# Reading a nanobody interface, substitution by substitution

The starting design is a 119-residue nanobody that sits against a mostly helical surface of its target, a DUF7669 domain-containing protein from Deinococcus.

Target sequence: MTCREAILDAIRDLLRGREDQTFTPVEVALFMLAREAPYKELTIRGTISHLMCTDEPDPTGRRSQELERVGRGRYRLR

Starting binder: QLQLVESGGGLVQPGGSLRLSCEASGSISSIEIMAWYRQAPGKQRELVAWITMDGGPGYADSVKGRFTISRDNAKNTVYLQMNSLRPEDTAIYYCAAWTIEDGSIARHWGKGTPVTVSS

The two are predicted to dock like this:
């Protein structure tokens, strides 16, 4: 399982039962670390903020569009 | 400062039930997740169940359908109802709180409460 896939799994679980369907990178990192995910906090936070929320295709395949920014530091599943 | 006090551990026969409690006090407003972990002798500590401040509960596969985590916000207490207990559930059970303090993740542990499941 990649870090990106683990992040998506964590977000889906974090948002279950939650009225606010937005999140911050630190909330996701906290939840993943609590579940003993094998990734470092800064790797998780950086992947969310820099690699998973681009609005345009990345020809290198390094960045993706699973998330969108919805306000200062907050994100949503796209 | 955040403090966590567990109670409710003990000796129980296979198939029995126990209810663990974890009362949080002090700086509780920064808590994002309350969780139960367990550690059996000679094994690594493992996550058992968690509950988010605004979200629902979650469980490790080994305890799904047998354990229920719940929260009483009026008492700042999290419970773990453990039913259909098995000898492999024998462990020291630890309450943990995961917090965000000034943008940083912190983790706080209780002292643990022992649970023994034996004939």
């Amino acid at each position: 399982m990649t870090c990106r896939e683990a992040i998506l799994d964590a977000i889906r679980d974090l948002l279950r039962g939650r009225e606010d369907q937005t999140f911050t990178p630190v909330e996701v990192a906290l939840f993943m670390l609590a579940r003993e995910a094998p990734y470092k906090e800064l790797t998780i936070r950086g992947t969310i903020s820099h690699l998973m929320c681009t609005d345009e295709p990345d020809p290198t395949g390094r960045r993706s569009q699973e998330l969108e920014r919805v306000g200062r530091g907050r994100y949503r599943l796209r | 400062q955040l403090q966590l006090v567990e109670s409710g551990g003990g000796l129980v026969q296979p198939g029995g039930s126990l209810r663990l409690s974890c009362e949080a006090s002090g700086s509780i407003s920064s808590i994002e997740i309350m969780a139960w972990y367990r550690q059996a002798p000679g094994k690594q500590r493992e996550l058992v169940a968690w509950i988010t401040m605004d979200g629902g509960p979650g469980y490790a596969d080994s305890v799904k359908g047998r354990f229920t985590i719940s929260r009483d916000n009026a008492k700042n207490t999290v419970y773990l109802q453990m039913n259909s207990l098995r000898p492999e559930d024998t462990a020291i059970y630890y309450c943990a709180a995961w917090t965000i303090e000034d943008g940083s993740i912190a983790r706080h542990w209780g002292k643990g409460t022992p649970v023994t499941v034996s004939s």

All structures and binding changes here are computed from modelled interfaces, not measured. Numbering is sequential along each chain and follows no antibody scheme.

The binder's CDR1 and CDR3 loops gather around target Leu30, while CDR2 meets target Arg18, Phe31 and Arg35. In the binder's framework, Tyr37 hydrogen-bonds to the backbone of target Ala34, and Leu47 rests against target Arg35. This design is the current lead until a variant outranks it.

## 1. Gly55Asp

Binder Gly55, in CDR2, makes no lasting target contact. Does Gly55Asp outperform the current lead in predicted binding?

No, it underperforms, and the model cannot place it reliably. The contacts do not explain why, though the loop may need glycine's flexibility.

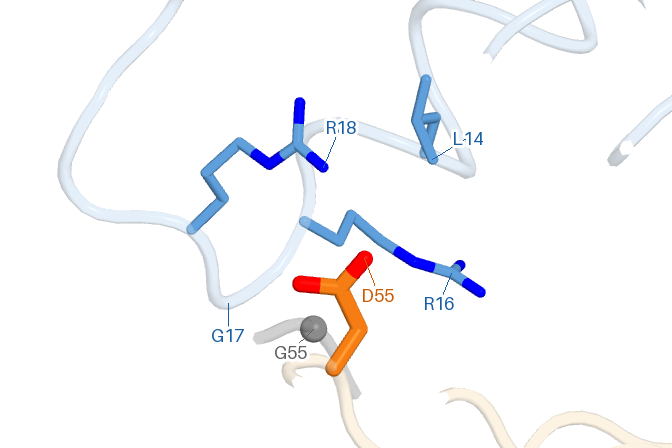
Gly55Asp near target Arg16, Gly17 and Arg18, with the old residue gray, the new one orange and the target blue. In every panel, a dashed line is a polar contact in that particular model; a bond that most other predictions lack is treated as absent in the text.

## 2. Ile33Tyr and Ile105Met

Binder Ile33 (CDR1) touches target Leu30 and Phe31; binder Ile105 (CDR3) touches target Val26, Ala29, Leu30 and Glu41. Would ordering Ile33Tyr with Ile105Met be expected to give you a better binder?

No, the prediction is a far worse one, with no dependable placement. Either substitution could disturb the packing around target Leu30.

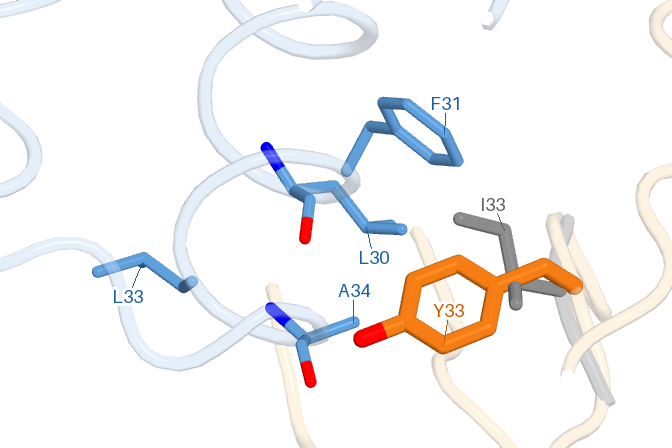
Ile33Tyr, overlaid on the earlier pose, near target Leu30, Phe31 and Ala34.

## 3. Ile33Tyr

Would you expect Ile33Tyr alone, facing target Leu30 and Phe31, to help the binder engage?

No, it is predicted to hinder engagement severely, and the pose is again uncertain. This substitution is damaging by itself, probably because a large, hydroxyl-bearing ring fits poorly in a snug nonpolar site.

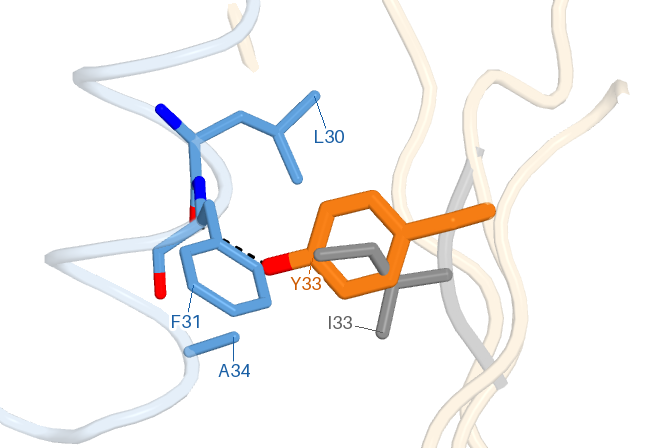
Ile33Tyr beside target Leu30, Phe31 and Ala34.

## 4. Glu32Phe and Gly56Glu

Binder Glu32 (CDR1) touches target Leu30 and lies near Glu27, while binder Gly56 (CDR2) grazes target Arg16. How do Glu32Phe and Gly56Glu alter recognition?

Predicted recognition worsens greatly. With no trustworthy structure, the contacts cannot tell us which substitution is responsible.

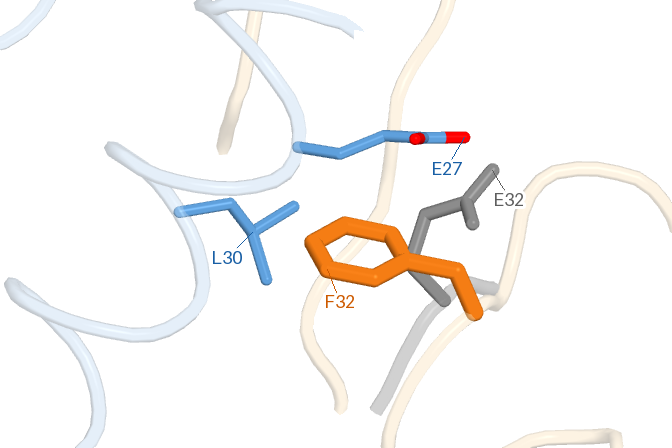
Glu32Phe, overlaid on the earlier pose, near target Glu27 and Leu30.

## 5. Gly56Asp and Trp98Gly

Binder Gly56 skims target Arg16, and binder Trp98 (CDR3) covers target Leu30, Leu33 and Ala34. Is Gly56Asp with Trp98Gly likely to harm binding?

Yes, the model predicts harm and leaves the pose unresolved. Removing tryptophan's broad ring plausibly costs packing, although the aspartate may contribute.

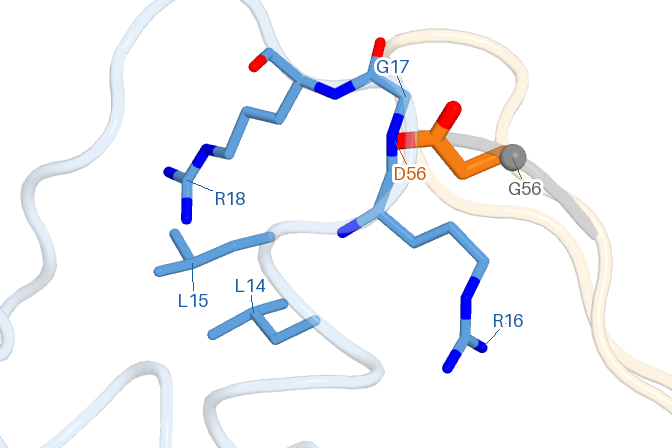
Gly56Asp, overlaid on the earlier pose, near target Arg16, Gly17 and Arg18.

## 6. Ile105His

Binder Ile105 lies among target Val26, Ala29, Leu30 and Glu41. Is Ile105His enhancing, neutral or detrimental to modelled affinity?

It is computed to be detrimental, with no reliable placement. A polar ring probably suits this largely hydrophobic patch less well than isoleucine does.

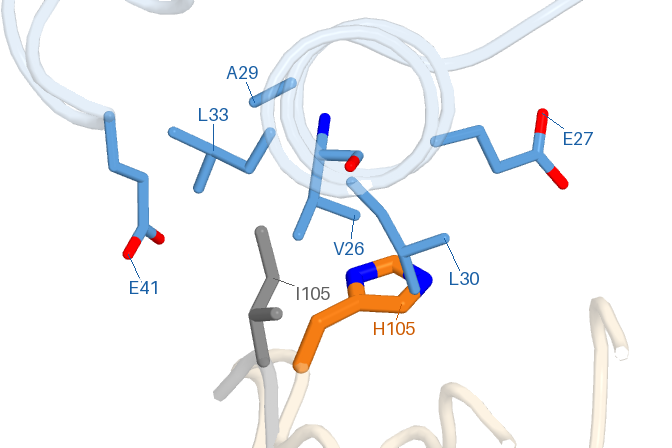
Ile105His, overlaid on the earlier pose, near target Val26, Ala29, Leu30 and Glu41.

## 7. Glu32Gln

Binder Glu32 rests on target Leu30, its negative charge close to that of target Glu27. Does Glu32Gln outperform the current lead in the model?

Yes, it does, and it becomes the current lead. Glutamine keeps the Leu30 contact with a similar shape but no charge, so the gain likely comes from relieved repulsion.

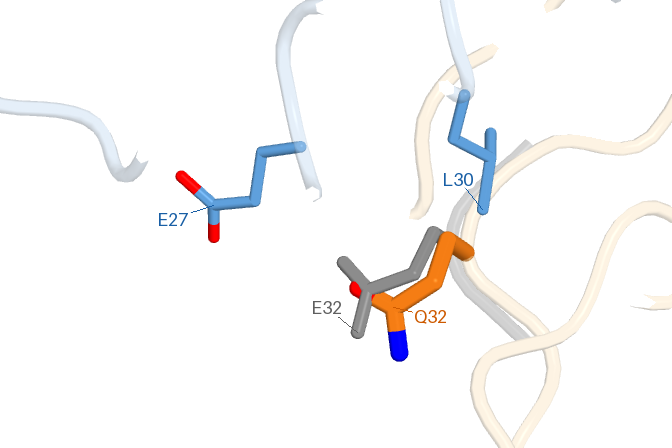
Glu32Gln beside target Glu27 and Leu30.

## 8. Asp54Tyr

Binder Asp54 (CDR2) forms a salt bridge with target Arg18. Should you expect a better binder if you order Asp54Tyr?

Yes, a better one is predicted, and Asp54Tyr joins Glu32Gln in the current lead. Tyrosine lies against Arg18. Exposed salt bridges compete with water, so an aromatic face may be worth more here than the charge pair.

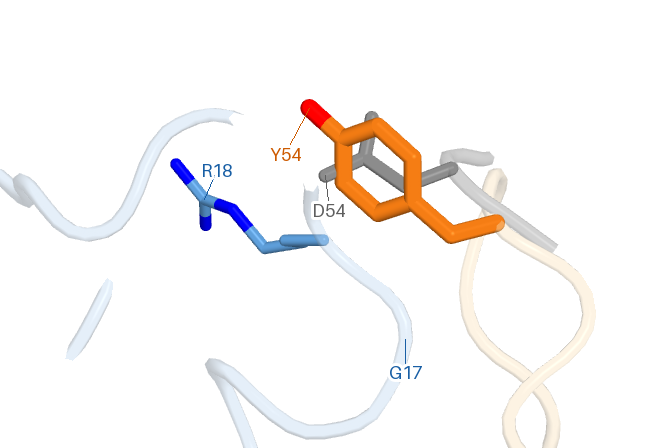
Asp54Tyr beside target Gly17 and Arg18.

## 9. Trp98Met

Binder Trp98 spans target Leu30, Leu33 and Ala34. Would you expect Trp98Met to help engagement?

No, the model expects it to hinder engagement greatly. Methionine keeps Leu30 and Ala34 but misses Leu33. Binder Arg107 gains a hydrogen bond to that leucine's backbone, but binder Leu47 loses its backbone hydrogen bond to target Glu36, and binder Ile100 leaves target Glu27. The ring may help seat the whole interface.

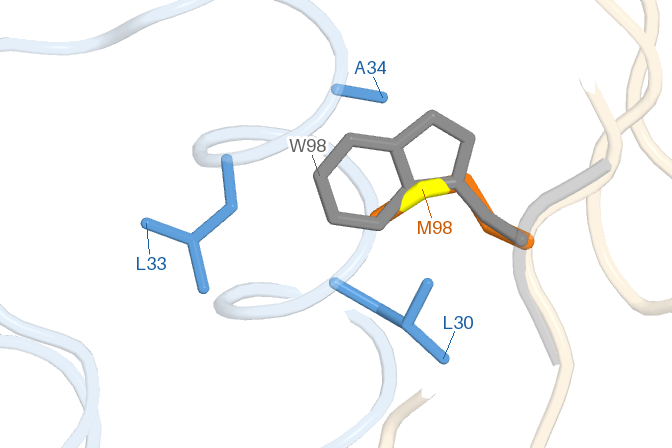
Trp98Met beside target Leu30, Leu33 and Ala34.

## 10. Ile33Val and Trp98Phe

Binder Ile33 meets target Leu30 and Phe31, and binder Trp98 meets target Leu30, Leu33 and Ala34. How does recognition respond to Ile33Val with Trp98Phe?

It worsens sharply in the prediction. Both new residues touch only Leu30 and Ala34, and binder Leu47 loses its hydrogen bond to target Glu36. The smaller side chains seem to lack reach, though their effects cannot be separated.

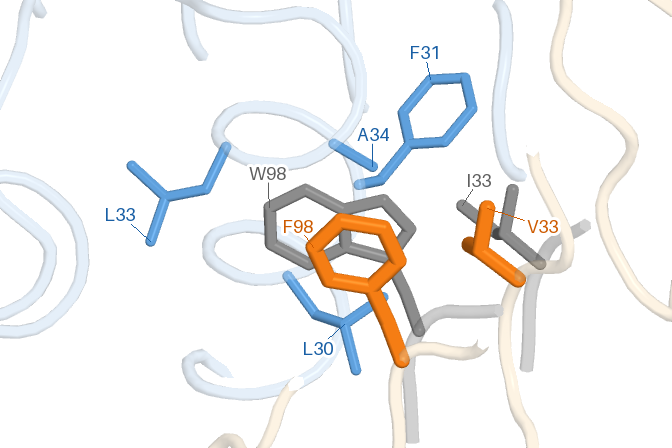
Trp98Phe and Ile33Val beside target Leu30, Phe31, Leu33 and Ala34.

## 11. Ile33Phe and Gly103Tyr

Binder Ile33 sits on target Leu30 and Phe31; binder Gly103 (CDR3) only brushes target Val26 and Arg45. Is Ile33Phe with Gly103Tyr likely to be harmful?

Yes, the predicted harm is large. Phe33 keeps the same partners and Tyr103 makes a backbone hydrogen bond to Arg45. However, target Glu36 loses its contact with binder Tyr37 and its hydrogen bond with binder Leu47, while binder Tyr54 leaves target Arg18. Added bulk may shift the binder.

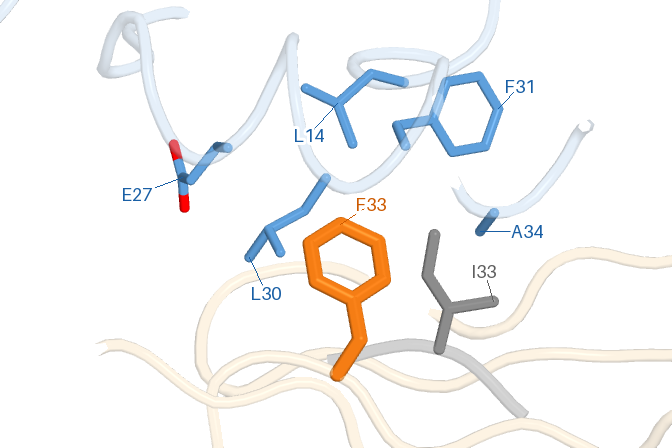
Ile33Phe beside target Leu30, Phe31 and Ala34.

## 12. Ile100Pro

Binder Ile100 (CDR3) presses against target Val26, Glu27 and Leu30. Would you class Ile100Pro as enhancing, neutral or detrimental?

It is strongly detrimental to predicted affinity, and no convincing pose emerges. Proline constrains the backbone and has less reach, either of which could spoil the fit.

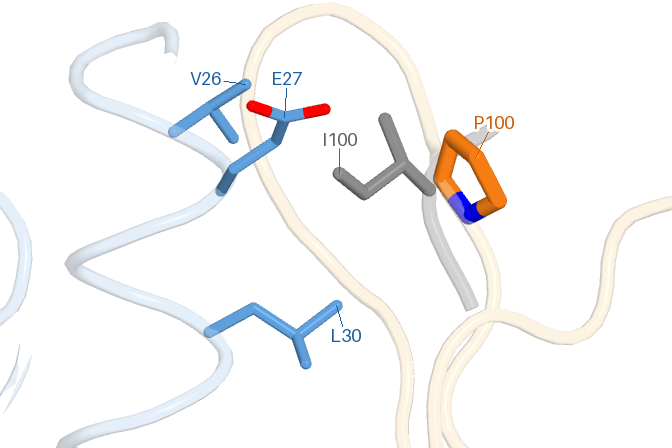
Ile100Pro, overlaid on the earlier pose, near target Val26, Glu27 and Leu30.

## 13. Ile100Val

Ile100Val trims one carbon from the same binder side chain, which faces target Val26, Glu27 and Leu30. Does this variant outperform the current lead?

No, it is predicted to underperform by a wide margin. Valine keeps Val26 and Leu30 but loses Glu27, and a new backbone hydrogen bond between binder Gly103 and target Arg45 does not compensate. Isoleucine's exact shape appears to matter.

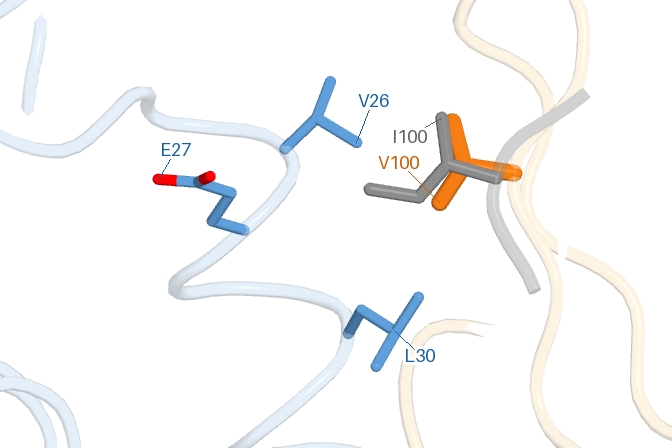
Ile100Val beside target Val26, Glu27 and Leu30.

## 14. Trp98Leu

Trp98Leu replaces the binder's ring over target Leu30, Leu33 and Ala34 with a branched chain. Would ordering it give you a better predicted binder?

No, the model gives a far worse one and cannot settle its position. Hydrophobicity alone seems insufficient here.

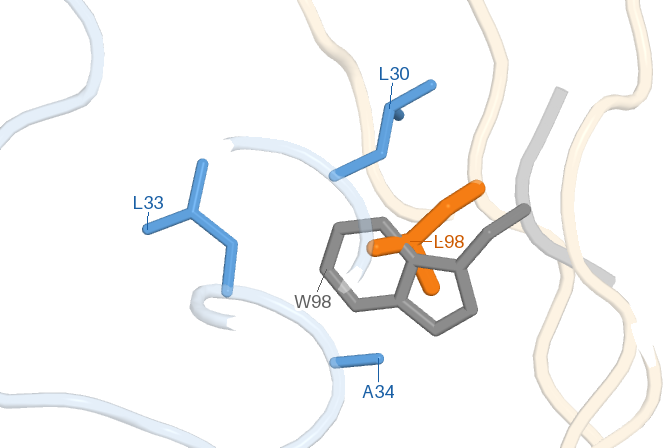
Trp98Leu beside target Leu30, Leu33 and Ala34.

## 15. Trp98Val

Trp98Val puts a shorter branch opposite the same target residues. Would you expect it to help engagement?

No, predicted engagement suffers greatly, and the new contacts are uncertain. As with the other substitutions here, the likely cause is the loss of tryptophan's wide, flat surface.

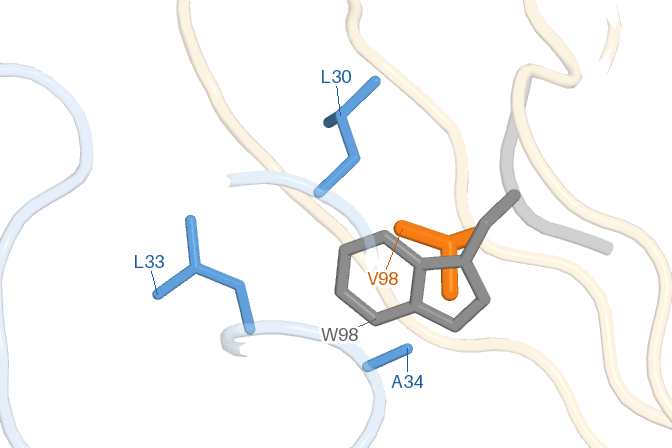
Trp98Val beside target Leu30, Leu33 and Ala34.

## 16. Gln32Met and Ile100Trp

Binder Gln32 touches target Leu30, and binder Ile100 touches target Val26, Glu27 and Leu30. How do Gln32Met and Ile100Trp change recognition?

Modelled recognition becomes far worse. Met32 keeps Leu30, while Trp100 meets target Val26 and Arg45. Binder Tyr37 and Leu47 lose interactions with target Glu36, binder Trp50 leaves target Arg35, and binder Lys64 approaches the like-charged target Arg16. The large ring may displace the binder, but neither substitution is tested alone.

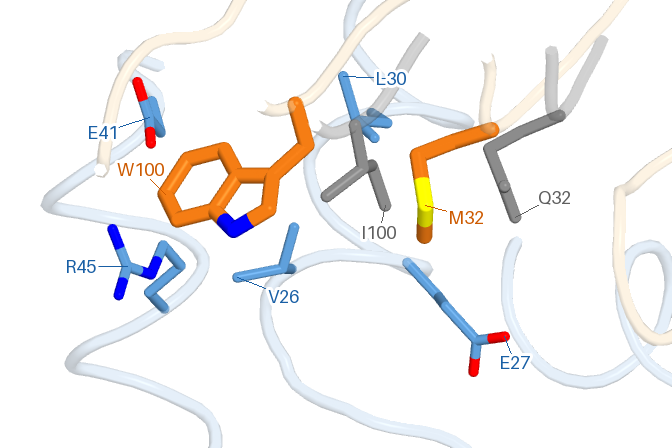
Ile100Trp and Gln32Met beside target Val26, Glu27, Leu30 and Arg45.

## 17. Trp50Leu and Gly56Ala

Binder Trp50 (CDR2) leans on target Phe31 and Arg35, while binder Gly56 has no persistent contact in the current lead. Is Trp50Leu with Gly56Ala likely to harm binding?

No, it is predicted to be beneficial, and both substitutions are carried forward. Leu50 meets target Ala34 and Arg35, and Ala56 reaches target Arg16. A better-fitting leucine, the added methyl group, or both could explain the gain.

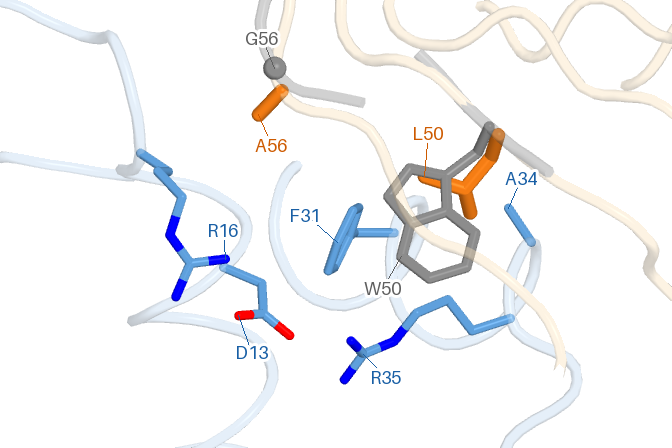
Trp50Leu and Gly56Ala beside target Arg16, Phe31, Ala34 and Arg35.

## What this target wants from a binder

The best design combines Glu32Gln, Trp50Leu, Asp54Tyr and Gly56Ala. It ranks far above the start in predicted binding, with a confidently modelled interface.

Final binder: QLQLVESGGGLVQPGGSLRLSCEASGSISSIQIMAWYRQAPGKQRELVALITMYGAPGYADSVKGRFTISRDNAKNTVYLQMNSLRPEDTAIYYCAAWTIEDGSIARHWGKGTPVTVSS

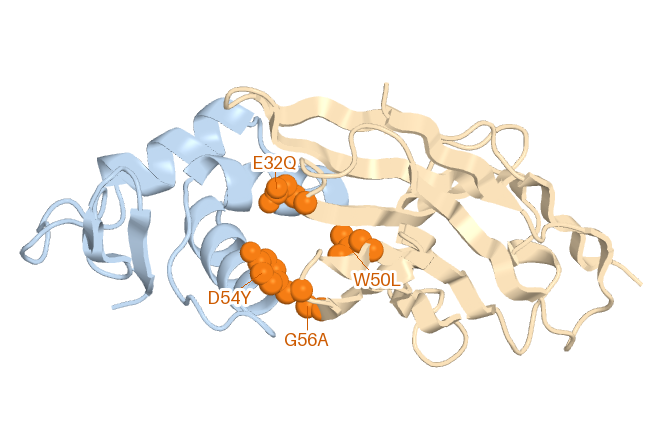
The final complex, with the target pale blue, the binder pale orange and the substituted side chains as orange spheres.

The predictions favor a closely fitted hydrophobic core around target Leu30: a broad tryptophan at binder position 98 and isoleucines at 33, 100 and 105. Every variant that alters these ranks lower. Avoid shrinking 98, resizing 100, or putting polar rings at 33 or 105.

Around that core, they favor uncharged binder Gln32 near target Glu27, aromatic binder Tyr54 against target Arg18, and binder Leu50 paired with a small Ala56. Acidic side chains look unhelpful at binder positions 54 to 56 despite the nearby target arginines, though the evidence at 56 comes only from paired substitutions. The predictions also favor keeping binder Tyr37 and Leu47 seated on target Ala34, Arg35 and Glu36, since several of the poorest variants loosen this framework contact.